Nanobody mutations against a bacterial KTSC domain-containing protein

The surface this nanobody covers on its target, a bacterial KTSC domain-containing protein, is made of two helical stretches and the loops beside them. It mixes nonpolar and aromatic side chains with amides and a few charges. All structures and binding effects here are computed rather than measured, so they may be mistaken.

Target sequence: MNWIETPESSNLTRFGYDKATHVLTVEFKNGGRYNYFDVPQPVFEQMKAAPSKGQFLAKTIKNNYRYARV

Starting nanobody: QVQLVESGGGMVQPGGSLRLSCAASGFTISKFFMSWVRRAPGKGPEWVSTITTPIYPDSYADSVKGRFTISRDNAKNTLYLQMNSLKPEDTALYYCTAWPLNPRRSSYSGKLYWGQGTQVTVSS

Backbone model:
């Protein structure tokens, strides 16, 4: 899994995606790490393109996909 | 009833251009992640491009950036892919796909919707 660093984000340190399992992993600046399950690749690709990854996560990912803290 | 019908494929020489269309019915495309996915002979599906709401930029696979442009016409409920500077490696069956912006709604079970595909062949 390749990490995408987000140094410009106030909330996120980095995120990564596993194409085989459809799991989006997000690491927050406060140290929390979460897996979001059953995320299709098109949704991840839009997150990569989003001007604010944190807002995309909050609006489009968090309320629509199951997740667990790791 | 969700239906996606692709068209506009054909045979073209390297360096040429094609414009693909995907006519959608049974849903409003502006409420979906709309994507193009291609499948080359003997290979698995490869994501090409995605368009969603106006507030997010369109996204593209690295292999097509600067050559392909995704767009849509909400009044016609139709998705487009403008393909320029075509290469032999772009030869594939091109599919239109749809995924709801809010998949938690009771009408959707997290299933990606697919069209039948339109063939693009880039050859001398």
């Amino acid at each position: 899994m390749n990490w995408i660093e987000t140094p410009e984000s106030s909330n996120l340190t980095r995120f990564g995606y596993d194409k085989a399992t459809h799991v989006l992993t997000v690491e927050f600046k406060n140290g929390g790490r979460y897996n979001y399950f059953d995320v299709p690749q098109p949704v991840f690709e839009q997150m990569k393109a989003a001007p604010s990854k944190g807002q995309f996560l909050a609006k489009t990912i968090k309320n629509n996909y199951r997740y667990a803290r790791v | 009833q969700v239906q996606l019908v692709e068209s506009g494929g054909g045979m073209v020489q390297p360096g040429g251009s094609l414009r693909l269309s995907c006519a959608a019915s049974g849903f409003t495309i502006s409420k979906f992640f709309m994507s193009w996915v291609r499948r080359a002979p003997g290979k698995g599906p490869e994501w090409v491009s995605t368009i969603t709401t106006p507030i997010y930029p369109d996204s593209y696979a690295d292999s097509v950036k600067g050559r392909f442009t995704i767009s849509r016409d909400n009044a016609k409920n139709t998705l487009y892919l403008q393909m320029n500077s075509l290469k032999p490696e772009d030869t594939a069956l091109y599919y239109c796909t749809a995924w709801p912006l809010n998949p938690r709604r009771s009408s959707y079970s997290g299933k990606l919707y697919w069209g039948q595909g339109t063939q693009v062949t880039v050859s001398s």

Residues are numbered sequentially along each chain, not by an antibody scheme. The nanobody meets the target with its framework and three binding loops, CDR1 to CDR3. Each step mutates the current lead, the best design so far.

What does methionine in place of Trp99 do in the nanobody's CDR3? It is predicted to weaken binding and is dropped. Tryptophan rests against target Pro40 and hydrogen-bonds to Tyr65, while the methionine variant cannot be placed reliably. Methionine has neither a ring nor a side-chain hydrogen-bond donor, which may explain the loss.

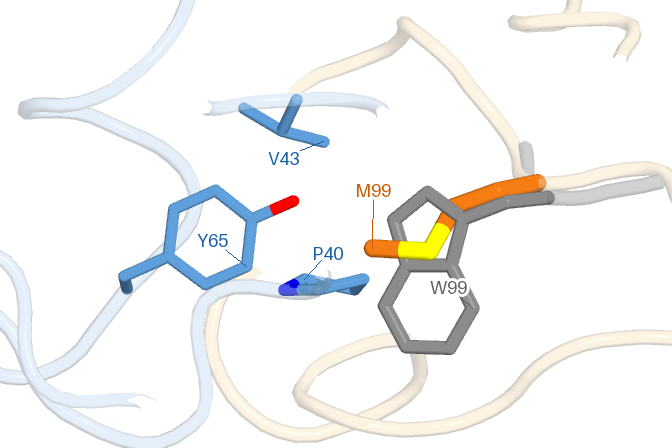
Methionine (orange) in place of Trp99 (gray), with target Pro40, Val43 and Tyr65 in blue. Throughout, dashed lines are the polar contacts of just the one model drawn; the text follows the consensus of the predictions, so the two can differ.

How does glutamine in place of Pro57, in CDR2, fare? It scores below the current lead. Proline lies against target Ala49 and Pro51, with a backbone hydrogen bond to Gln46. With glutamine the binding arrangement is uncertain, perhaps because proline's ring helps shape the loop.

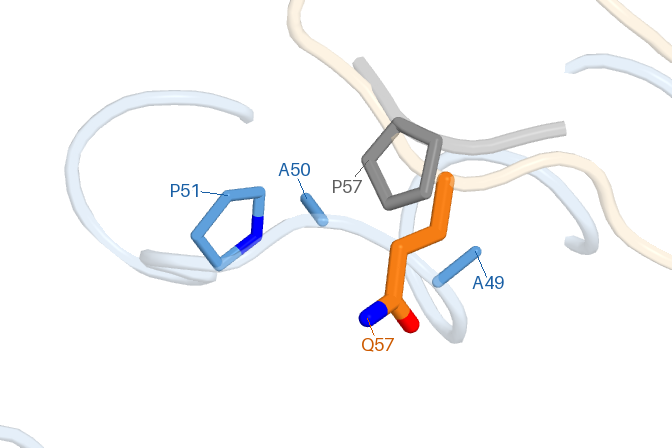
Glutamine in place of Pro57, with target Ala49, Ala50 and Pro51.

What about valine in place of Phe33, in CDR1? Predicted binding is weaker. The phenyl ring spans target Val43, Gln46, Phe56 and Thr60, bridging both helical stretches. Valine yields no dependable model of the complex and is probably too short to cover this patch.

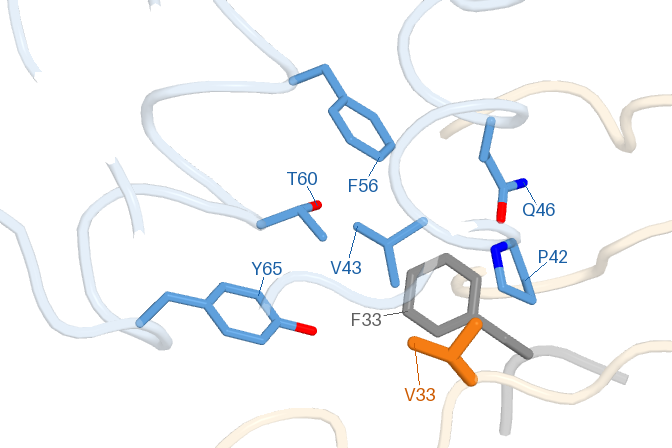
Valine in place of Phe33, with target Val43, Gln46, Phe56 and Thr60.

What follows from leucine in place of Pro103, in CDR3? The variant is inferior by the score. Proline sits against target Asn64 and Tyr65, whereas leucine leaves the nanobody's position unclear. Both are nonpolar, so proline's compactness or rigidity may be what counts.

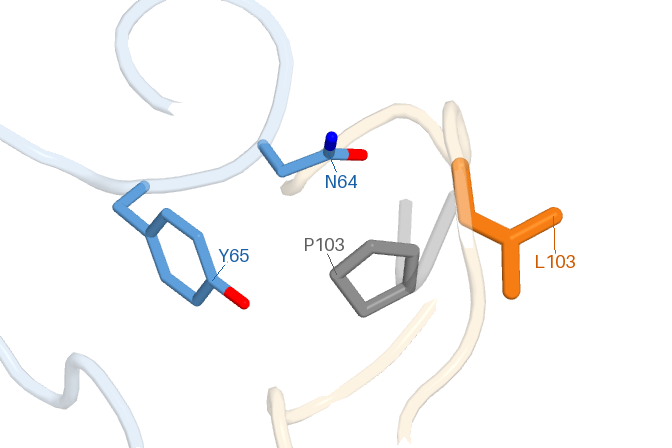
Leucine in place of Pro103, with target Asn64 and Tyr65.

How does asparagine in place of Thr52 affect CDR2? This mutation is predicted to weaken binding. Threonine touches and hydrogen-bonds to target Gln46. Asparagine can also form hydrogen bonds, but no convincing complex emerges, suggesting that its longer side chain fits poorly.

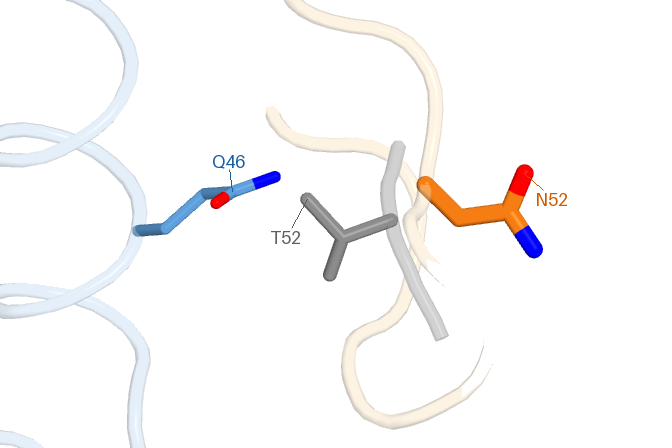
Asparagine in place of Thr52, with target Gln46.

What happens with histidine in place of Trp99 and tyrosine in place of Ser106, both in CDR3? The pair scores about level with the current lead and is not kept. Histidine, which like tryptophan has an aromatic ring bearing an NH, preserves the contact with target Pro40 and the hydrogen bond to Tyr65. Neither residue at nanobody position 106 touches the target consistently.

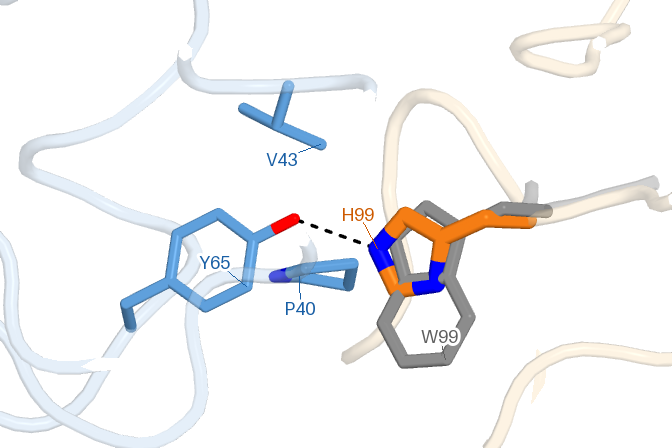
Histidine in place of Trp99, with target Pro40, Val43 and Tyr65.

And proline in place of Phe33, in CDR1? It scores below the current lead, still the starting design. Phenylalanine's contacts with target Val43, Gln46, Phe56 and Thr60 give way to an uncertain model. Proline probably lacks the reach, and it may also distort the backbone.

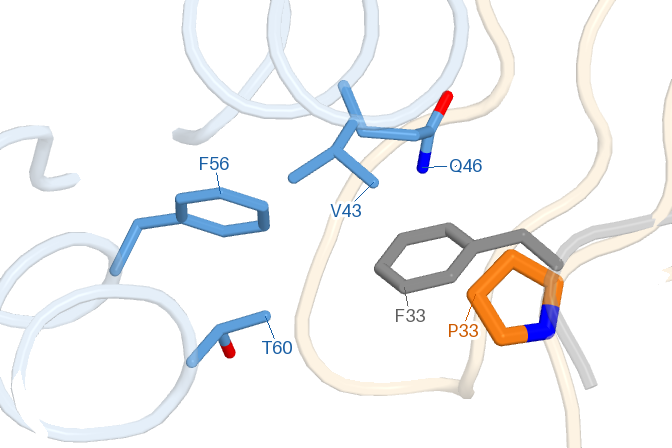
Proline in place of Phe33, overlaid on the earlier design's pose, with target Val43, Gln46, Phe56 and Thr60.

What does serine in place of Thr52 do in CDR2? Predicted binding is far stronger, and this variant becomes the current lead. Serine keeps the hydrogen bond to target Gln46 but no longer presses against that residue. Removing threonine's methyl group may relieve crowding, though the contacts alone do not explain so large a gain.

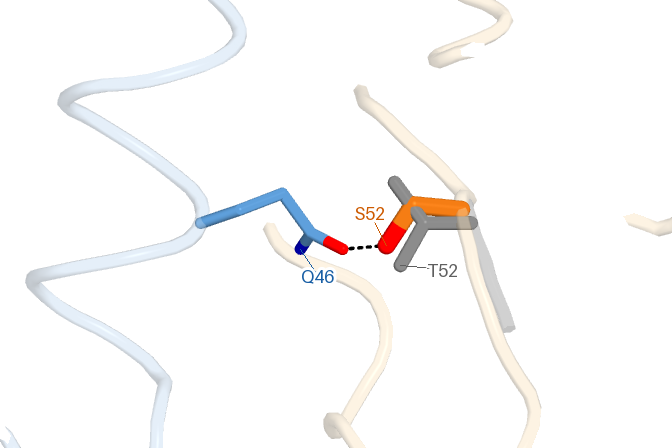
Serine in place of Thr52, with target Gln46.

How does tryptophan in place of Ile55, in CDR2, compare? It is far inferior by the score. Isoleucine only grazes target Pro51 and Lys59, and the tryptophan variant finds no clear placement. The bulky ring may be hard to accommodate at this edge of the interface.

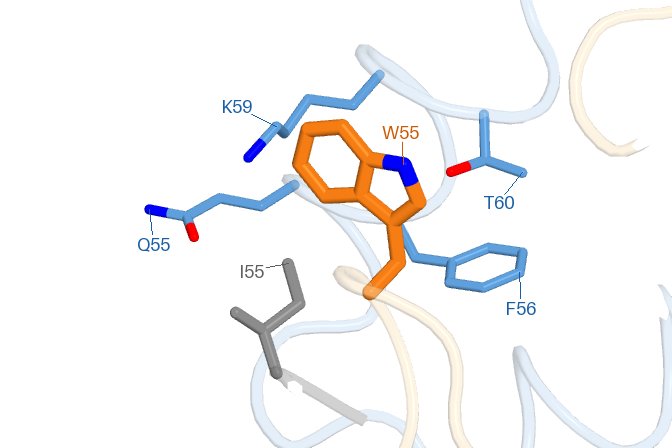
Tryptophan in place of Ile55, overlaid on the earlier design's pose, with target Gln55, Phe56, Lys59 and Thr60.

What about glutamate in place of Ile55? It is predicted to strengthen binding and joins Ser52 in the current lead. Where isoleucine brushes target Pro51 and Lys59, the negatively charged glutamate forms a salt bridge with the positively charged Lys59. That pairing is the likely source of the gain.

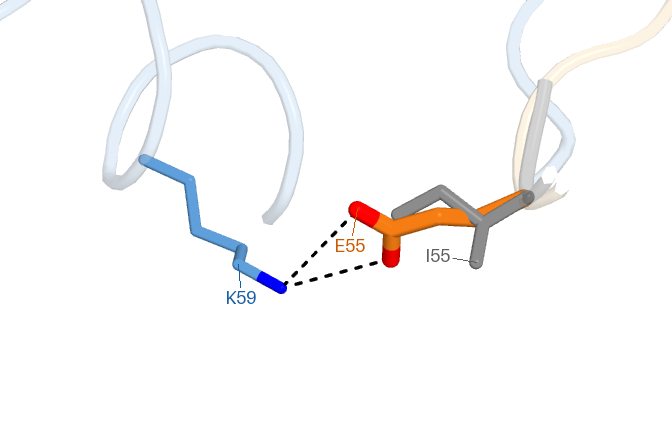
Glutamate in place of Ile55, with target Lys59.

What comes of phenylalanine in place of Trp99 together with glycine in place of Asn102, in CDR3? Predicted binding is much weaker, and the complex cannot be modelled with confidence. Phenylalanine cannot reproduce tryptophan's hydrogen bond to target Tyr65, and glycine may loosen the loop where asparagine skims target Asn64. This step cannot separate their effects.

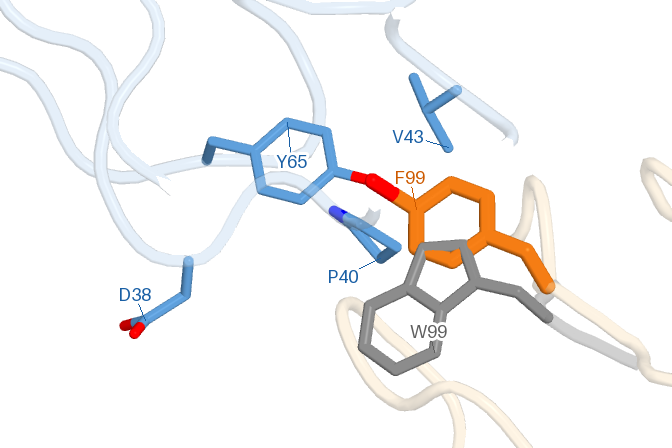
Phenylalanine in place of Trp99, with target Asp38, Pro40, Val43 and Tyr65.

What happens with arginine in place of both Ser59, in CDR2, and Asn102, in CDR3? The variant scores far below the current lead. Serine lies against target Glu45 and hydrogen-bonds to Gln46, while asparagine lightly touches target Asn64. With the arginines there is no trustworthy model, and the bulk or charge of either could be responsible.

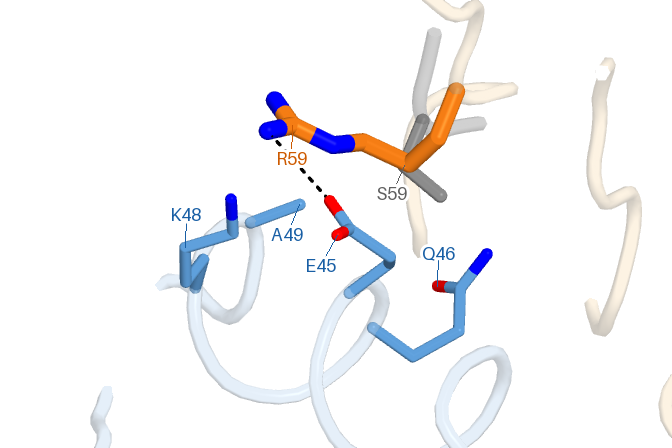
Arginine in place of Ser59, with target Glu45, Gln46, Lys48 and Ala49.

How does leucine in place of Trp99 fare in CDR3? It is predicted to weaken binding. Leucine still meets target Pro40 but loses the hydrogen bond to Tyr65. Elsewhere, nanobody Thr50 loses contact with target Pro42, and nanobody Pro103 with target Tyr65, suggesting that position 99 helps seat the wider interface.

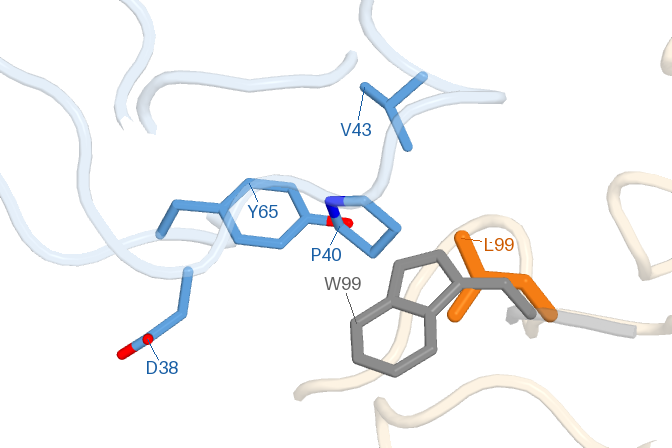
Leucine in place of Trp99, with target Asp38, Pro40, Val43 and Tyr65.

What does threonine in place of Asp58 do in CDR2? By the score, it is far inferior. Both residues make only glancing contact with target Gln46, so the contacts leave this result unexplained.

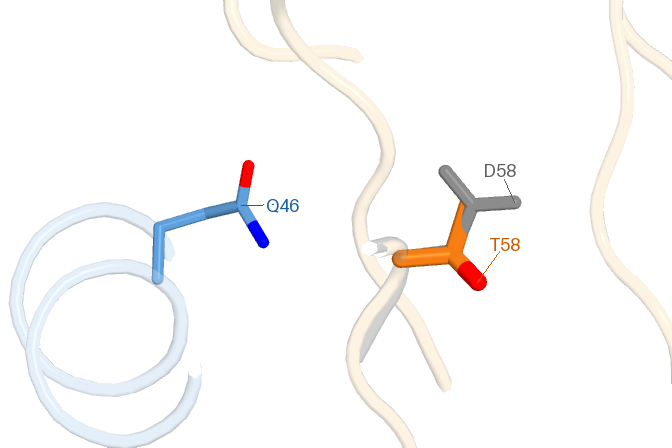
Threonine in place of Asp58, with target Gln46.

And aspartate in place of Asn102, in CDR3? Predicted binding is far weaker. Asparagine only just reaches target Asn64, yet aspartate leaves the binding arrangement in doubt. The two are similar in size, so the added charge or lost hydrogen-bond donor may matter.

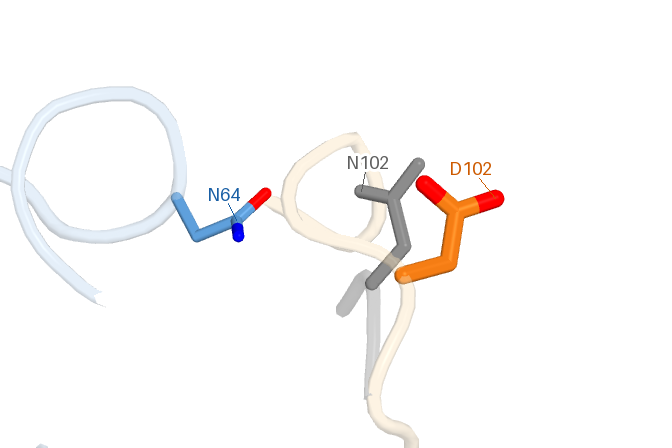
Aspartate in place of Asn102, overlaid on the earlier design's pose, with target Asn64.

What does histidine in place of Trp99 do on its own? Predicted binding is about unchanged, and tryptophan stays. Histidine again touches target Pro40 and hydrogen-bonds to Tyr65, suggesting that a smaller ring suffices if it does both jobs.

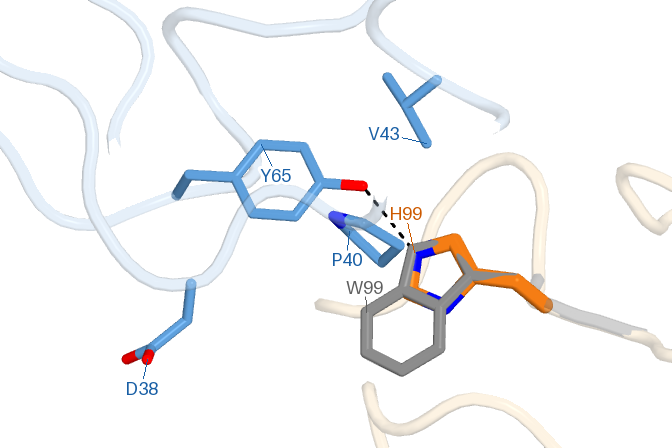
Histidine in place of Trp99, with target Asp38, Pro40, Val43 and Tyr65.

What follows from asparagine in place of Tyr56 and proline in place of Asp58, in CDR2? The pair scores above the current lead, and both are carried forward. Tyrosine rests against target Ala50 and Phe56. Asparagine keeps the Ala50 contact, gives up Phe56 and hydrogen-bonds to both the backbone and side chain of target Gln46. Proline, like aspartate, scarcely reaches Gln46, while nanobody Ser52 now lies against it. The new bonds or a stiffer loop could help, but neither mutation can be credited alone.

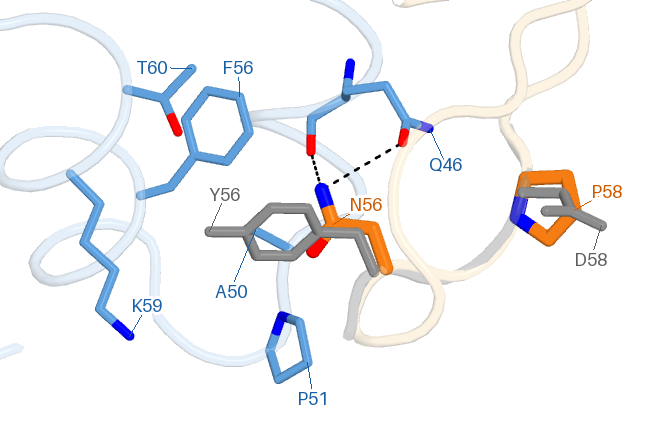
Asparagine in place of Tyr56 and proline in place of Asp58, with target Gln46, Ala50, Phe56 and their neighbours.

How does methionine in place of Phe33 compare, in CDR1? It is inferior by the score and is dropped. Methionine retains contact with target Val43 and Gln46 and adds Pro42, but loses Phe56 and Thr60. A flexible chain seems less able than a flat ring to bridge the two helical stretches.

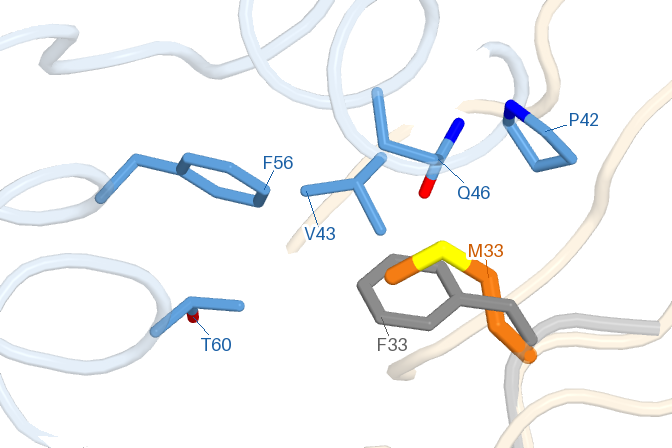
Methionine in place of Phe33, with target Pro42, Val43, Gln46, Phe56 and Thr60.

Which design is best overall? It is the nanobody carrying Ser52, Glu55, Asn56 and Pro58, which scores far above the start and has a confidently predicted interface.

Final nanobody: QVQLVESGGGMVQPGGSLRLSCAASGFTISKFFMSWVRRAPGKGPEWVSTISTPENPPSYADSVKGRFTISRDNAKNTLYLQMNSLKPEDTALYYCTAWPLNPRRSSYSGKLYWGQGTQVTVSS

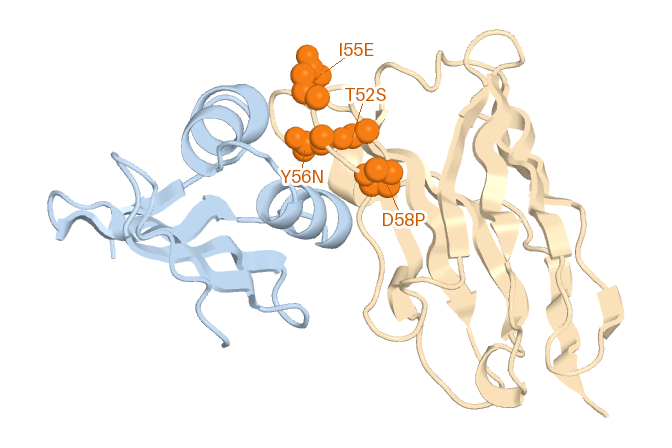
The final complex, with the target pale blue, the nanobody pale orange and side chains that differ from the start as orange spheres.

What does this target want from a binder? The predictions favor two aromatic anchors on the nanobody: phenylalanine at 33, reaching from target Val43 to Phe56 and Thr60, and tryptophan or histidine at 99, touching target Pro40 and hydrogen-bonding to Tyr65. Around target Gln46 they favor compact hydrogen-bonding partners, namely nanobody Ser52, Ser59 and Asn56, the last tested only alongside Pro58. Glutamate at 55 complements target Lys59. Nanobody Pro57 and Pro103 supply rigid nonpolar contacts, and Asn102 offers a neutral amide that hydrogen-bonds to target Asn64 in the final model. Nanobody Trp47 and Thr50 also contact the target, though alternatives are untested.

The predictions disfavor smaller or flexible residues at 33, side chains without a hydrogen-bonding ring at 99, extra bulk at 52, tryptophan at 55, paired arginines at 59 and 102, and loss of Pro57 or Pro103. They also weigh heavily against threonine at 58 and aspartate at 102, so a position that hardly meets the target is not necessarily free to change.